Recognition of a DUF86 protein by an antibody Fv

The surface covered by this Fv is a mostly helical patch on a DUF86 domain-containing protein from Actinomycetes. Nonpolar side chains near the target's C-terminus lie among charged residues from neighbouring helices and a short loop. All structures and binding changes described here are computed, with none measured in the laboratory.

Target sequence: MRTDAELAREALAHLDILRAHLDRGDYSDVLISDAVNMRLAAAIEVIERTSDDFRERAFGDRWKDIWSTRNRIAHGYAAVDGTILRATIENDLPAFESALRILLT

Starting Fv: VH: QVQLVQSGAEVKKPGSSVKVSCKASGYTFTFSVMHWVRQAPGQGLEWIGVIIPHGGLAAYNQKFKGRATITADKSTSTAYMELSSLRSEDTAVYYCARLSKIPGVSYLGMDVWGQGTLVTVSS VL: QIQLTQSPSSLSASVGDRVTITCSASSSITLNYWYQQKPGKAPKAWIYKASNLASGVPSRFSGSGSGTDYTLTISSLQPEDFATYYCQQGYELPVTFGGGTKVEIK

Modelled complex:
Amino acid sequence: MRTDAELAREALAHLDILRAHLDRGDYSDVLISDAVNMRLAAAIEVIERTSDDFRERAFGDRWKDIWSTRNRIAHGYAAVDGTILRATIENDLPAFESALRILLT
Amino acid sequence: QVQLVQSGAEVKKPGSSVKVSCKASGYTFTFSVMHWVRQAPGQGLEWIGVIIPHGGLAAYNQKFKGRATITADKSTSTAYMELSSLRSEDTAVYYCARLSKIPGVSYLGMDVWGQGTLVTVSS
Amino acid sequence: QIQLTQSPSSLSASVGDRVTITCSASSSITLNYWYQQKPGKAPKAWIYKASNLASGVPSRFSGSGSGTDYTLTISSLQPEDFATYYCQQGYELPVTFGGGTKVEIK
């Protein structure tokens, strides 16, 4: 059974790769957005396995919205949800990553 | 449009505490990370710590361990930094700064800074 | 913790000069920001992700680098560019800044 810290490090590894994809291109490129969305979904799935206390401390009531983003990606993220997913990347990802890094200190 | 407005300058005696406020406006405060940074006169920038206002999760520079407390009040969109057991070397301008919203920049960067609060510690 | 070493600590230059400032990290990072700070003012975000200019930053500024070595360059120094420049990393906690480079008029 992996600890919250081990799971947070795994999620951060996915986000590091996500950032590398954004450094190669723009979210308007389907190949880039598909790769970014896949890594975002994987990171969120890893964090779903953390304790309820970890998620409450890091995200509070925003966890429902974070999980909904993963479901949106899993069920059809391309043309219909692209604007919403771009907004999620711009507005929420910095805070999501920061919470993970803060908890590892 | 985004603004961080800090409380006014303070003069303190050694051994006392100071609490600096930072009121945010023009964005959604609750899921935005807030940093605290200080700058002693003629010196560089020094990171104090960071808070996620929604959950109250905070991390600190080890240099300030046990002396700094960073908090947030969601209802007033205000972050606070309290520094106890003040020494003369704590004389500095204290800044709050918002986490950068630039996509792909998630490494605790800072895009909007408060105007600064001068804290002078003298006997 | 990751140390950032800026060089030089200060420099004097004339309007029109090409100026180069370096920031070296003690281990491999991605540099978050360069900040510009004028006396009595808060720092301003200037360059992000090593090479991207913040909004309103003149094109005479450029940034480059990766891994441990980063540079900020001003191709033709202007009077308004006299300031102190700081590099910053938040790749890992604690967040650290370079010691600053003060650019002064000659």

Numbering is sequential along each chain. Binder residues are marked heavy or light, and unmarked residues belong to the target. At the start, heavy CDR2 covers Ala99, Ile102 and Leu103 and reaches the loop at Asp61, while heavy CDR3 meets Arg19 and the stretch from Glu90 to Arg101. Light CDR3 lies against the C-terminal end.

Tyrosine in place of heavy Leu57, in CDR2, is predicted to stabilize the complex. The leucine touches Arg57, Ala99, Ile102 and Leu103. The ring keeps only the Ile102 and Leu103 contacts, but heavy Val33 now reaches Ile102 and heavy Ile52 reaches Leu103, suggesting a closer fit around this nonpolar patch. The variant becomes the working design.

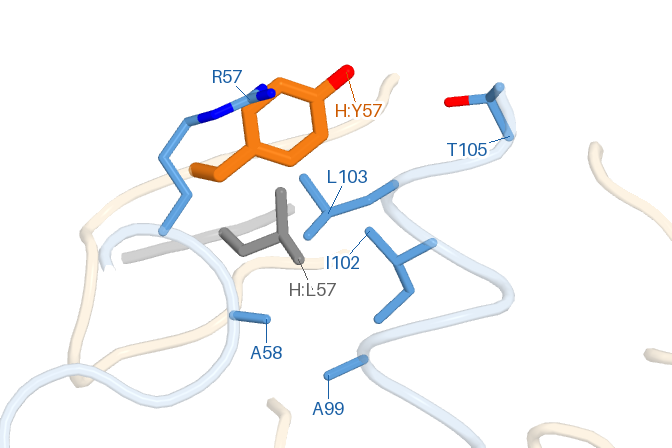
Tyrosine (orange) in place of heavy Leu57 (gray), with target residues including Arg57, Ile102 and Leu103 in blue. The close-ups each come from a single predicted structure, whose polar contacts are dashed; the text follows the consensus of the predictions, so the two can differ.

Tyrosine in place of heavy Ile52, in the same loop, is predicted to destabilize the complex greatly. Isoleucine nestles against Ala58, Ala99, Ile102 and Leu103. The variant cannot be placed reliably on the target, so crowding by the larger ring is only a plausible explanation. Isoleucine stays.

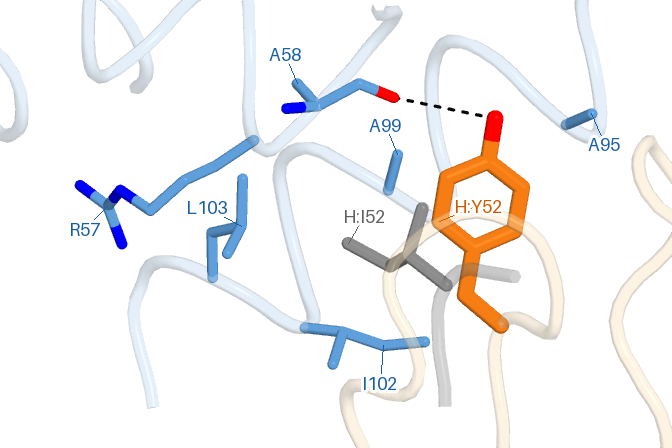
Tyrosine in place of heavy Ile52, with target Ala58, Ala99, Ile102 and Leu103.

With arginine in place of heavy Ser106, in CDR3, binding is predicted to weaken. Serine hydrogen-bonds to Arg19 and Glu97. Arginine gains a salt bridge to Asp16 but brings its positive charge close to Arg19. Meanwhile heavy Tyr107 loses Asp16 and Arg101, and heavy Leu108 loses Ile102. Repulsion and displaced neighbours probably outweigh the new ion pair, and the swap is dropped.

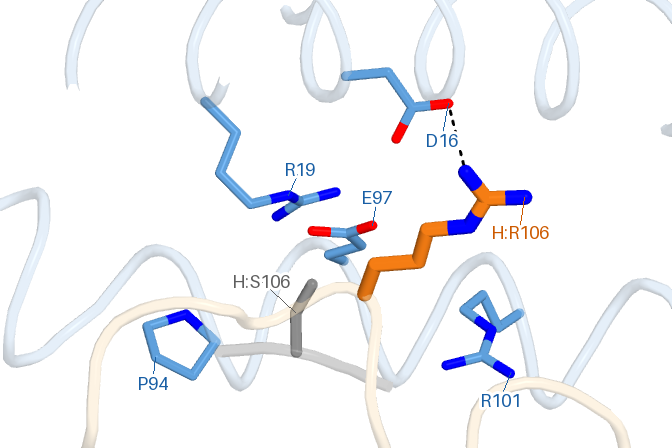
Arginine in place of heavy Ser106, with target Asp16, Arg19, Glu97 and Arg101.

Lysine in place of the adjacent heavy Tyr107 is predicted to weaken binding sharply. Tyrosine hydrogen-bonds to Asp16 and rests against Arg101. The lysine variant yields no dependable bound arrangement, although a flexible cation seems a poor substitute for a ring beside the target's arginines. The working design keeps tyrosine.

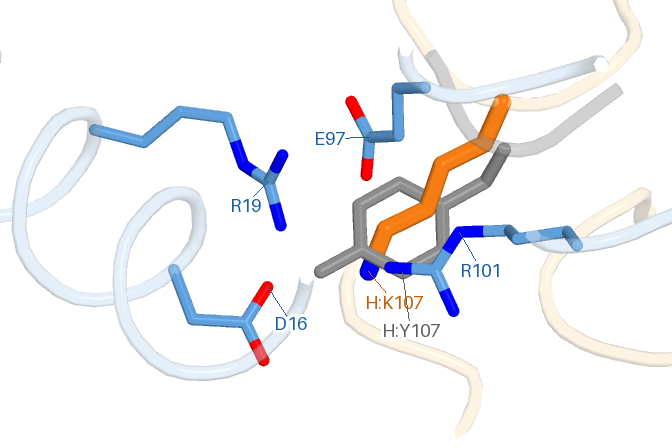
Lysine in place of heavy Tyr107, with target Asp16, Arg19, Glu97 and Arg101.

Glycine in place of heavy Leu99, early in CDR3, is predicted to destabilize the complex severely. Leucine covers Pro94 and Ser98, whereas glycine makes no lasting contact. Heavy Tyr107 also leaves Asp16 and Arg101 for Ala95 and Ser98, which suggests that the loop rearranges around the vacated space. Leucine is retained.

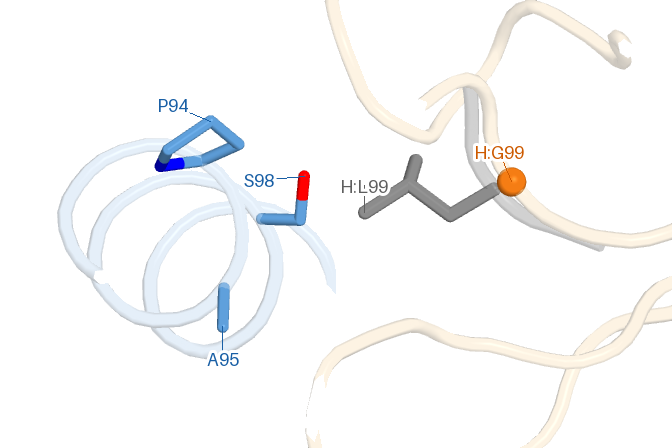
Glycine in place of heavy Leu99, with target Pro94, Ala95 and Ser98.

Aspartate in place of heavy Ser106 is predicted to weaken binding. The hydrogen bonds to Arg19 and Glu97 disappear, and aspartate only grazes Pro94, Glu97 and Ser98. Since neither charge matches serine here, a small neutral hydroxyl appears better suited to sit between oppositely charged partners. Serine remains.

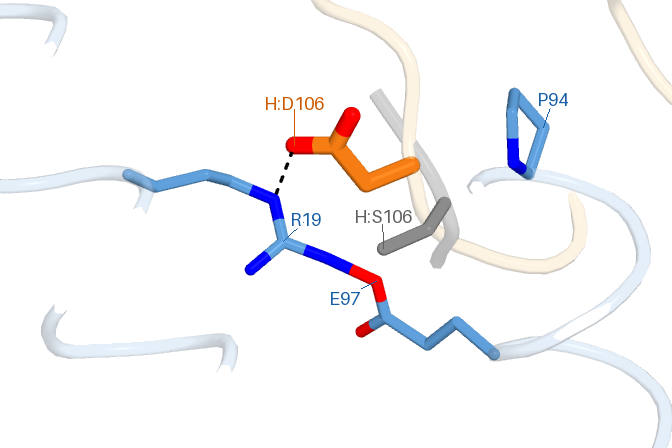
Aspartate in place of heavy Ser106, with target Arg19, Pro94 and Glu97.

In CDR2, tyrosine in place of heavy His54 is predicted to destabilize the complex. Histidine lies against Phe59 and Gly60 and hydrogen-bonds to the Phe59 backbone. Tyrosine spreads across Phe59, Gly60 and Asp61 without that bond. The compact polar ring may fit this loop better, and histidine is kept.

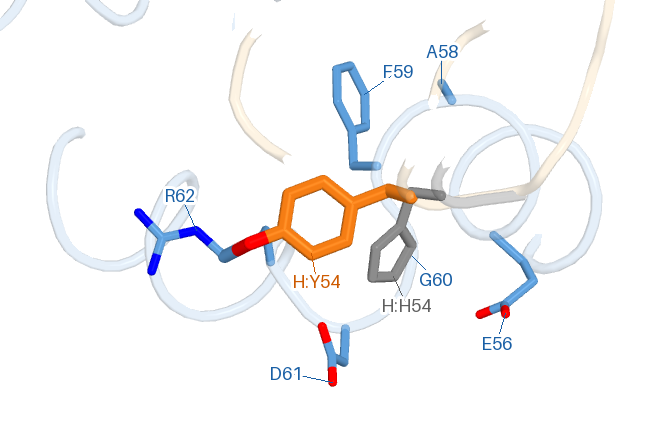
Tyrosine in place of heavy His54, with target Phe59, Gly60 and Asp61.

Proline in place of heavy Lys101, in CDR3, is predicted to weaken binding. Lysine donates a hydrogen bond to the backbone of Asn91, while proline has no donor and merely brushes Glu90 and Pro94. The lost bond, a more constrained loop or both could be responsible. The swap is set aside.

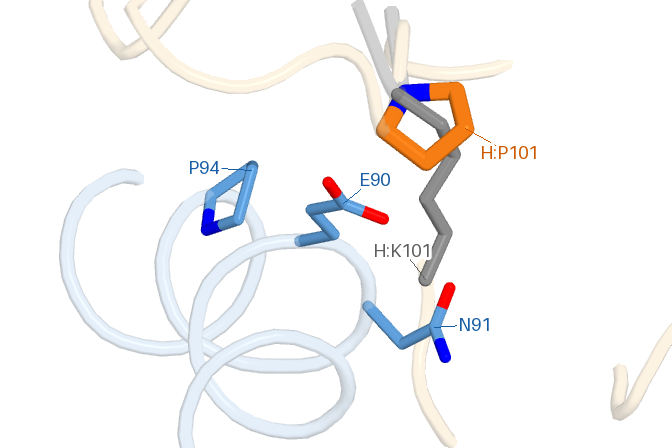
Proline in place of heavy Lys101, with target Glu90, Asn91 and Pro94.

A variant with arginine in place of heavy Val33, in CDR1, is predicted to destabilize the complex greatly. Valine makes a nonpolar contact with Ile102. No trustworthy bound structure emerges with arginine, but a long charged side chain is probably hard to accommodate against this helix. Valine stays.

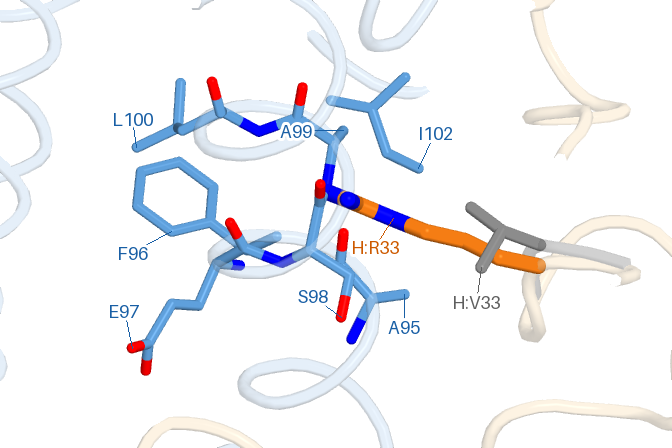
Arginine in place of heavy Val33, laid onto the working design's pose beside target Ser98, Ala99 and Ile102.

Aspartate in place of heavy Phe31, also in CDR1, is predicted to strengthen binding. Phenylalanine leans on Arg62, and aspartate forms a salt bridge with the same residue, while heavy Ile52 loses touch with Leu103. This comparison alone cannot separate the value of adding a charge from that of removing a bulky ring. The swap joins the working design.

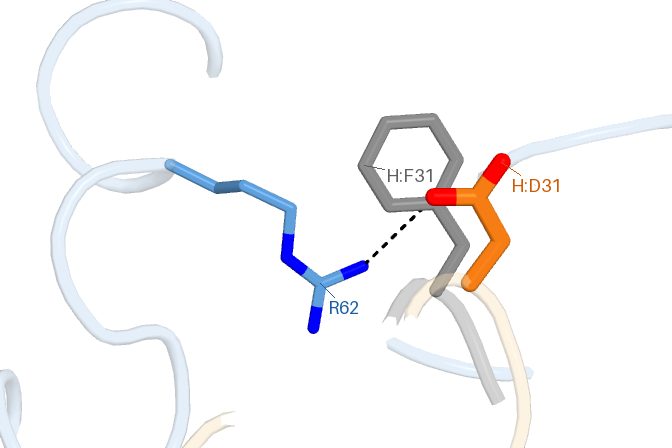
Aspartate in place of heavy Phe31, with target Arg62.

Alanine in place of the new heavy Asp31 is predicted to leave binding essentially unchanged. The salt bridge vanishes, leaving only faint contact with Arg62 and Ala95, and heavy His54 loses a hydrogen bond to Asp61. The preceding gain may therefore owe more to removing phenylalanine than to pairing charges. Aspartate is carried forward.

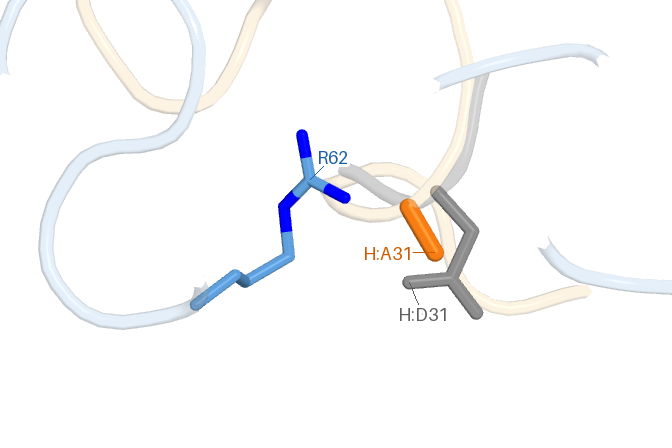
Alanine in place of heavy Asp31, with target Arg62.

Tyrosine in place of light Leu93, in CDR3, is predicted to weaken binding substantially. Both side chains lie against Ile102 and Thr105. Elsewhere, heavy His54 loses its bond to Asp61, heavy Leu99 loses Ser98 and heavy Val105 loses Leu15, while gains include a salt bridge from light Lys49 to Asp23. The larger ring may shift the whole Fv, but these mixed changes do not readily explain so large a penalty. Leucine is kept.

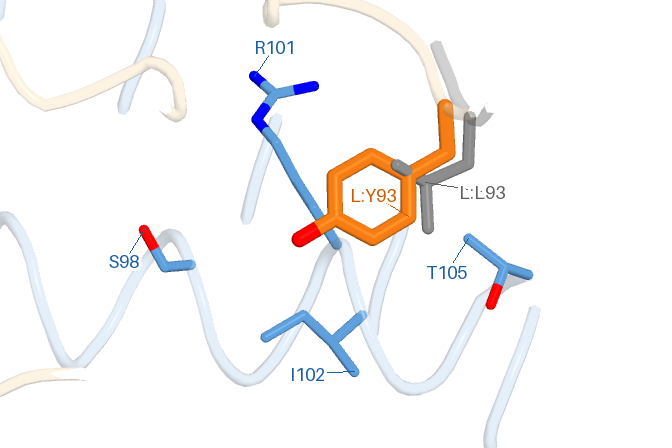
Tyrosine in place of light Leu93, with target Arg101, Ile102 and Thr105.

Glutamine in place of heavy Leu99 is predicted to destabilize the complex. It keeps leucine's contact with Ser98 but gives up Pro94. Heavy His54 and heavy Lys101 also lose their hydrogen bonds to the target backbone. Together with the larger penalty for glycine, this suggests that both bulk and nonpolar character matter here. The working design is unchanged.

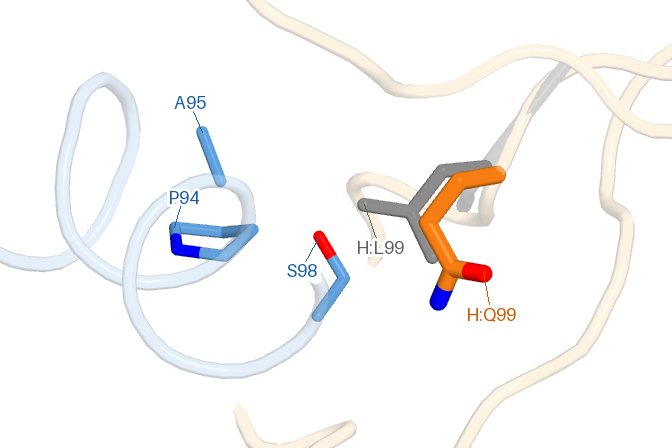
Glutamine in place of heavy Leu99, with target Pro94, Ala95 and Ser98.

Threonine in place of heavy Gly55, in CDR2, is predicted to strengthen binding greatly. Glycine scarcely reaches Glu56 and Arg57, whereas threonine hydrogen-bonds to the Arg57 backbone and fits against Arg57 and Phe59. Heavy His54 gives up its contacts with Phe59 and Gly60, and light Leu31 gains one with Arg19. Threonine's hydroxyl and methyl groups seem to engage an underused site well enough to more than repay its neighbour's losses. The swap is adopted.

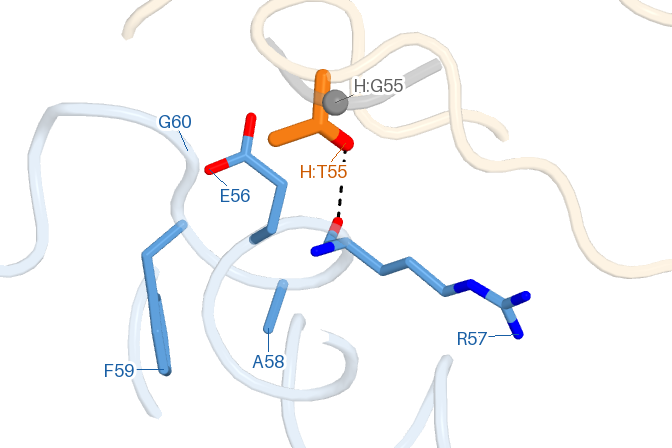
Threonine in place of heavy Gly55, with target Glu56, Arg57 and Phe59.

With glutamine in place of light Leu31, in CDR1, the predicted stability of the complex stays about the same. Either side chain rests against Arg19, so this contact appears to tolerate both polar and nonpolar groups of similar size. Leucine remains.

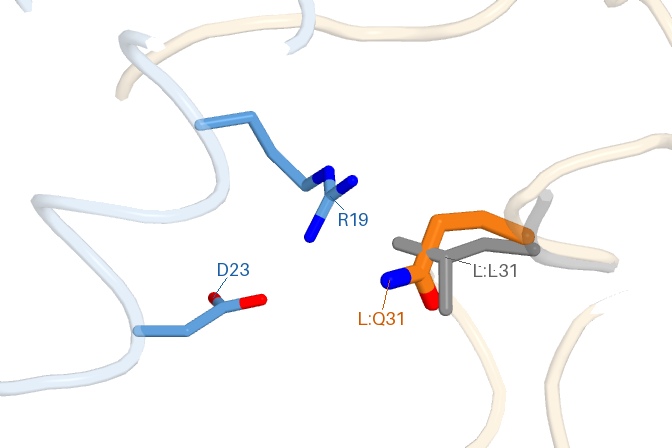
Glutamine in place of light Leu31, with target Arg19 and Asp23.

The best design overall combines tyrosine in place of heavy Leu57, aspartate in place of heavy Phe31 and threonine in place of heavy Gly55. It is predicted to bind far more strongly than the starting Fv, and its interface is modelled with confidence.

Final Fv: VH: QVQLVQSGAEVKKPGSSVKVSCKASGYTFTDSVMHWVRQAPGQGLEWIGVIIPHTGYAAYNQKFKGRATITADKSTSTAYMELSSLRSEDTAVYYCARLSKIPGVSYLGMDVWGQGTLVTVSS VL: QIQLTQSPSSLSASVGDRVTITCSASSSITLNYWYQQKPGKAPKAWIYKASNLASGVPSRFSGSGSGTDYTLTISSLQPEDFATYYCQQGYELPVTFGGGTKVEIK

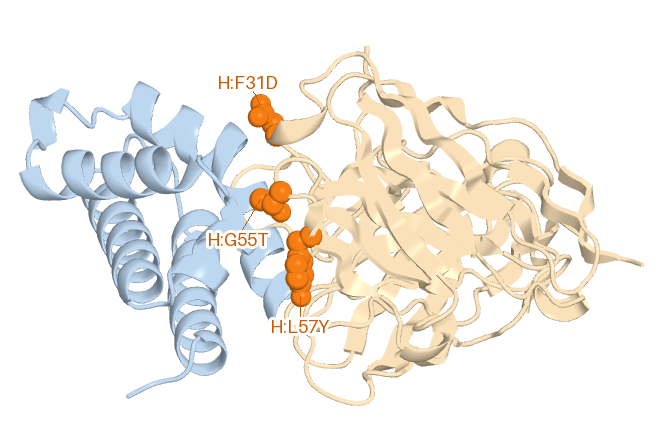
The final complex, with the target in pale blue, the binder in pale orange and the side chains that differ from the start as orange spheres.

Against this target, the predictions favor close nonpolar packing around Ala99, Ile102 and Leu103. Heavy Val33, heavy Val50, heavy Ile52, heavy Leu108 and light Leu93 supply aliphatic side chains, and heavy Tyr57 adds a ring. Farther along the helix, heavy Leu99 covers Pro94 and Ser98.

Around this core, they favor well-placed hydrogen-bonding groups: heavy Thr55 at the Arg57 backbone, heavy His54 at Asp61, heavy Ser106 at Glu97 and Ser98, and heavy Tyr107 among Asp16, Arg19 and Arg101. Beside Arg62, heavy position 31 does well with a small side chain, which need not be charged.

The predictions argue against tyrosine at heavy 52, heavy 54 or light 93, against arginine at heavy 33 or lysine at heavy 107, and against either charge at heavy 106. They also disfavor glycine or glutamine at heavy 99, proline at heavy 101 and leaving heavy 55 without a side chain. On this surface, they favor fitting shape and neutral hydrogen bonds more consistently than added salt bridges.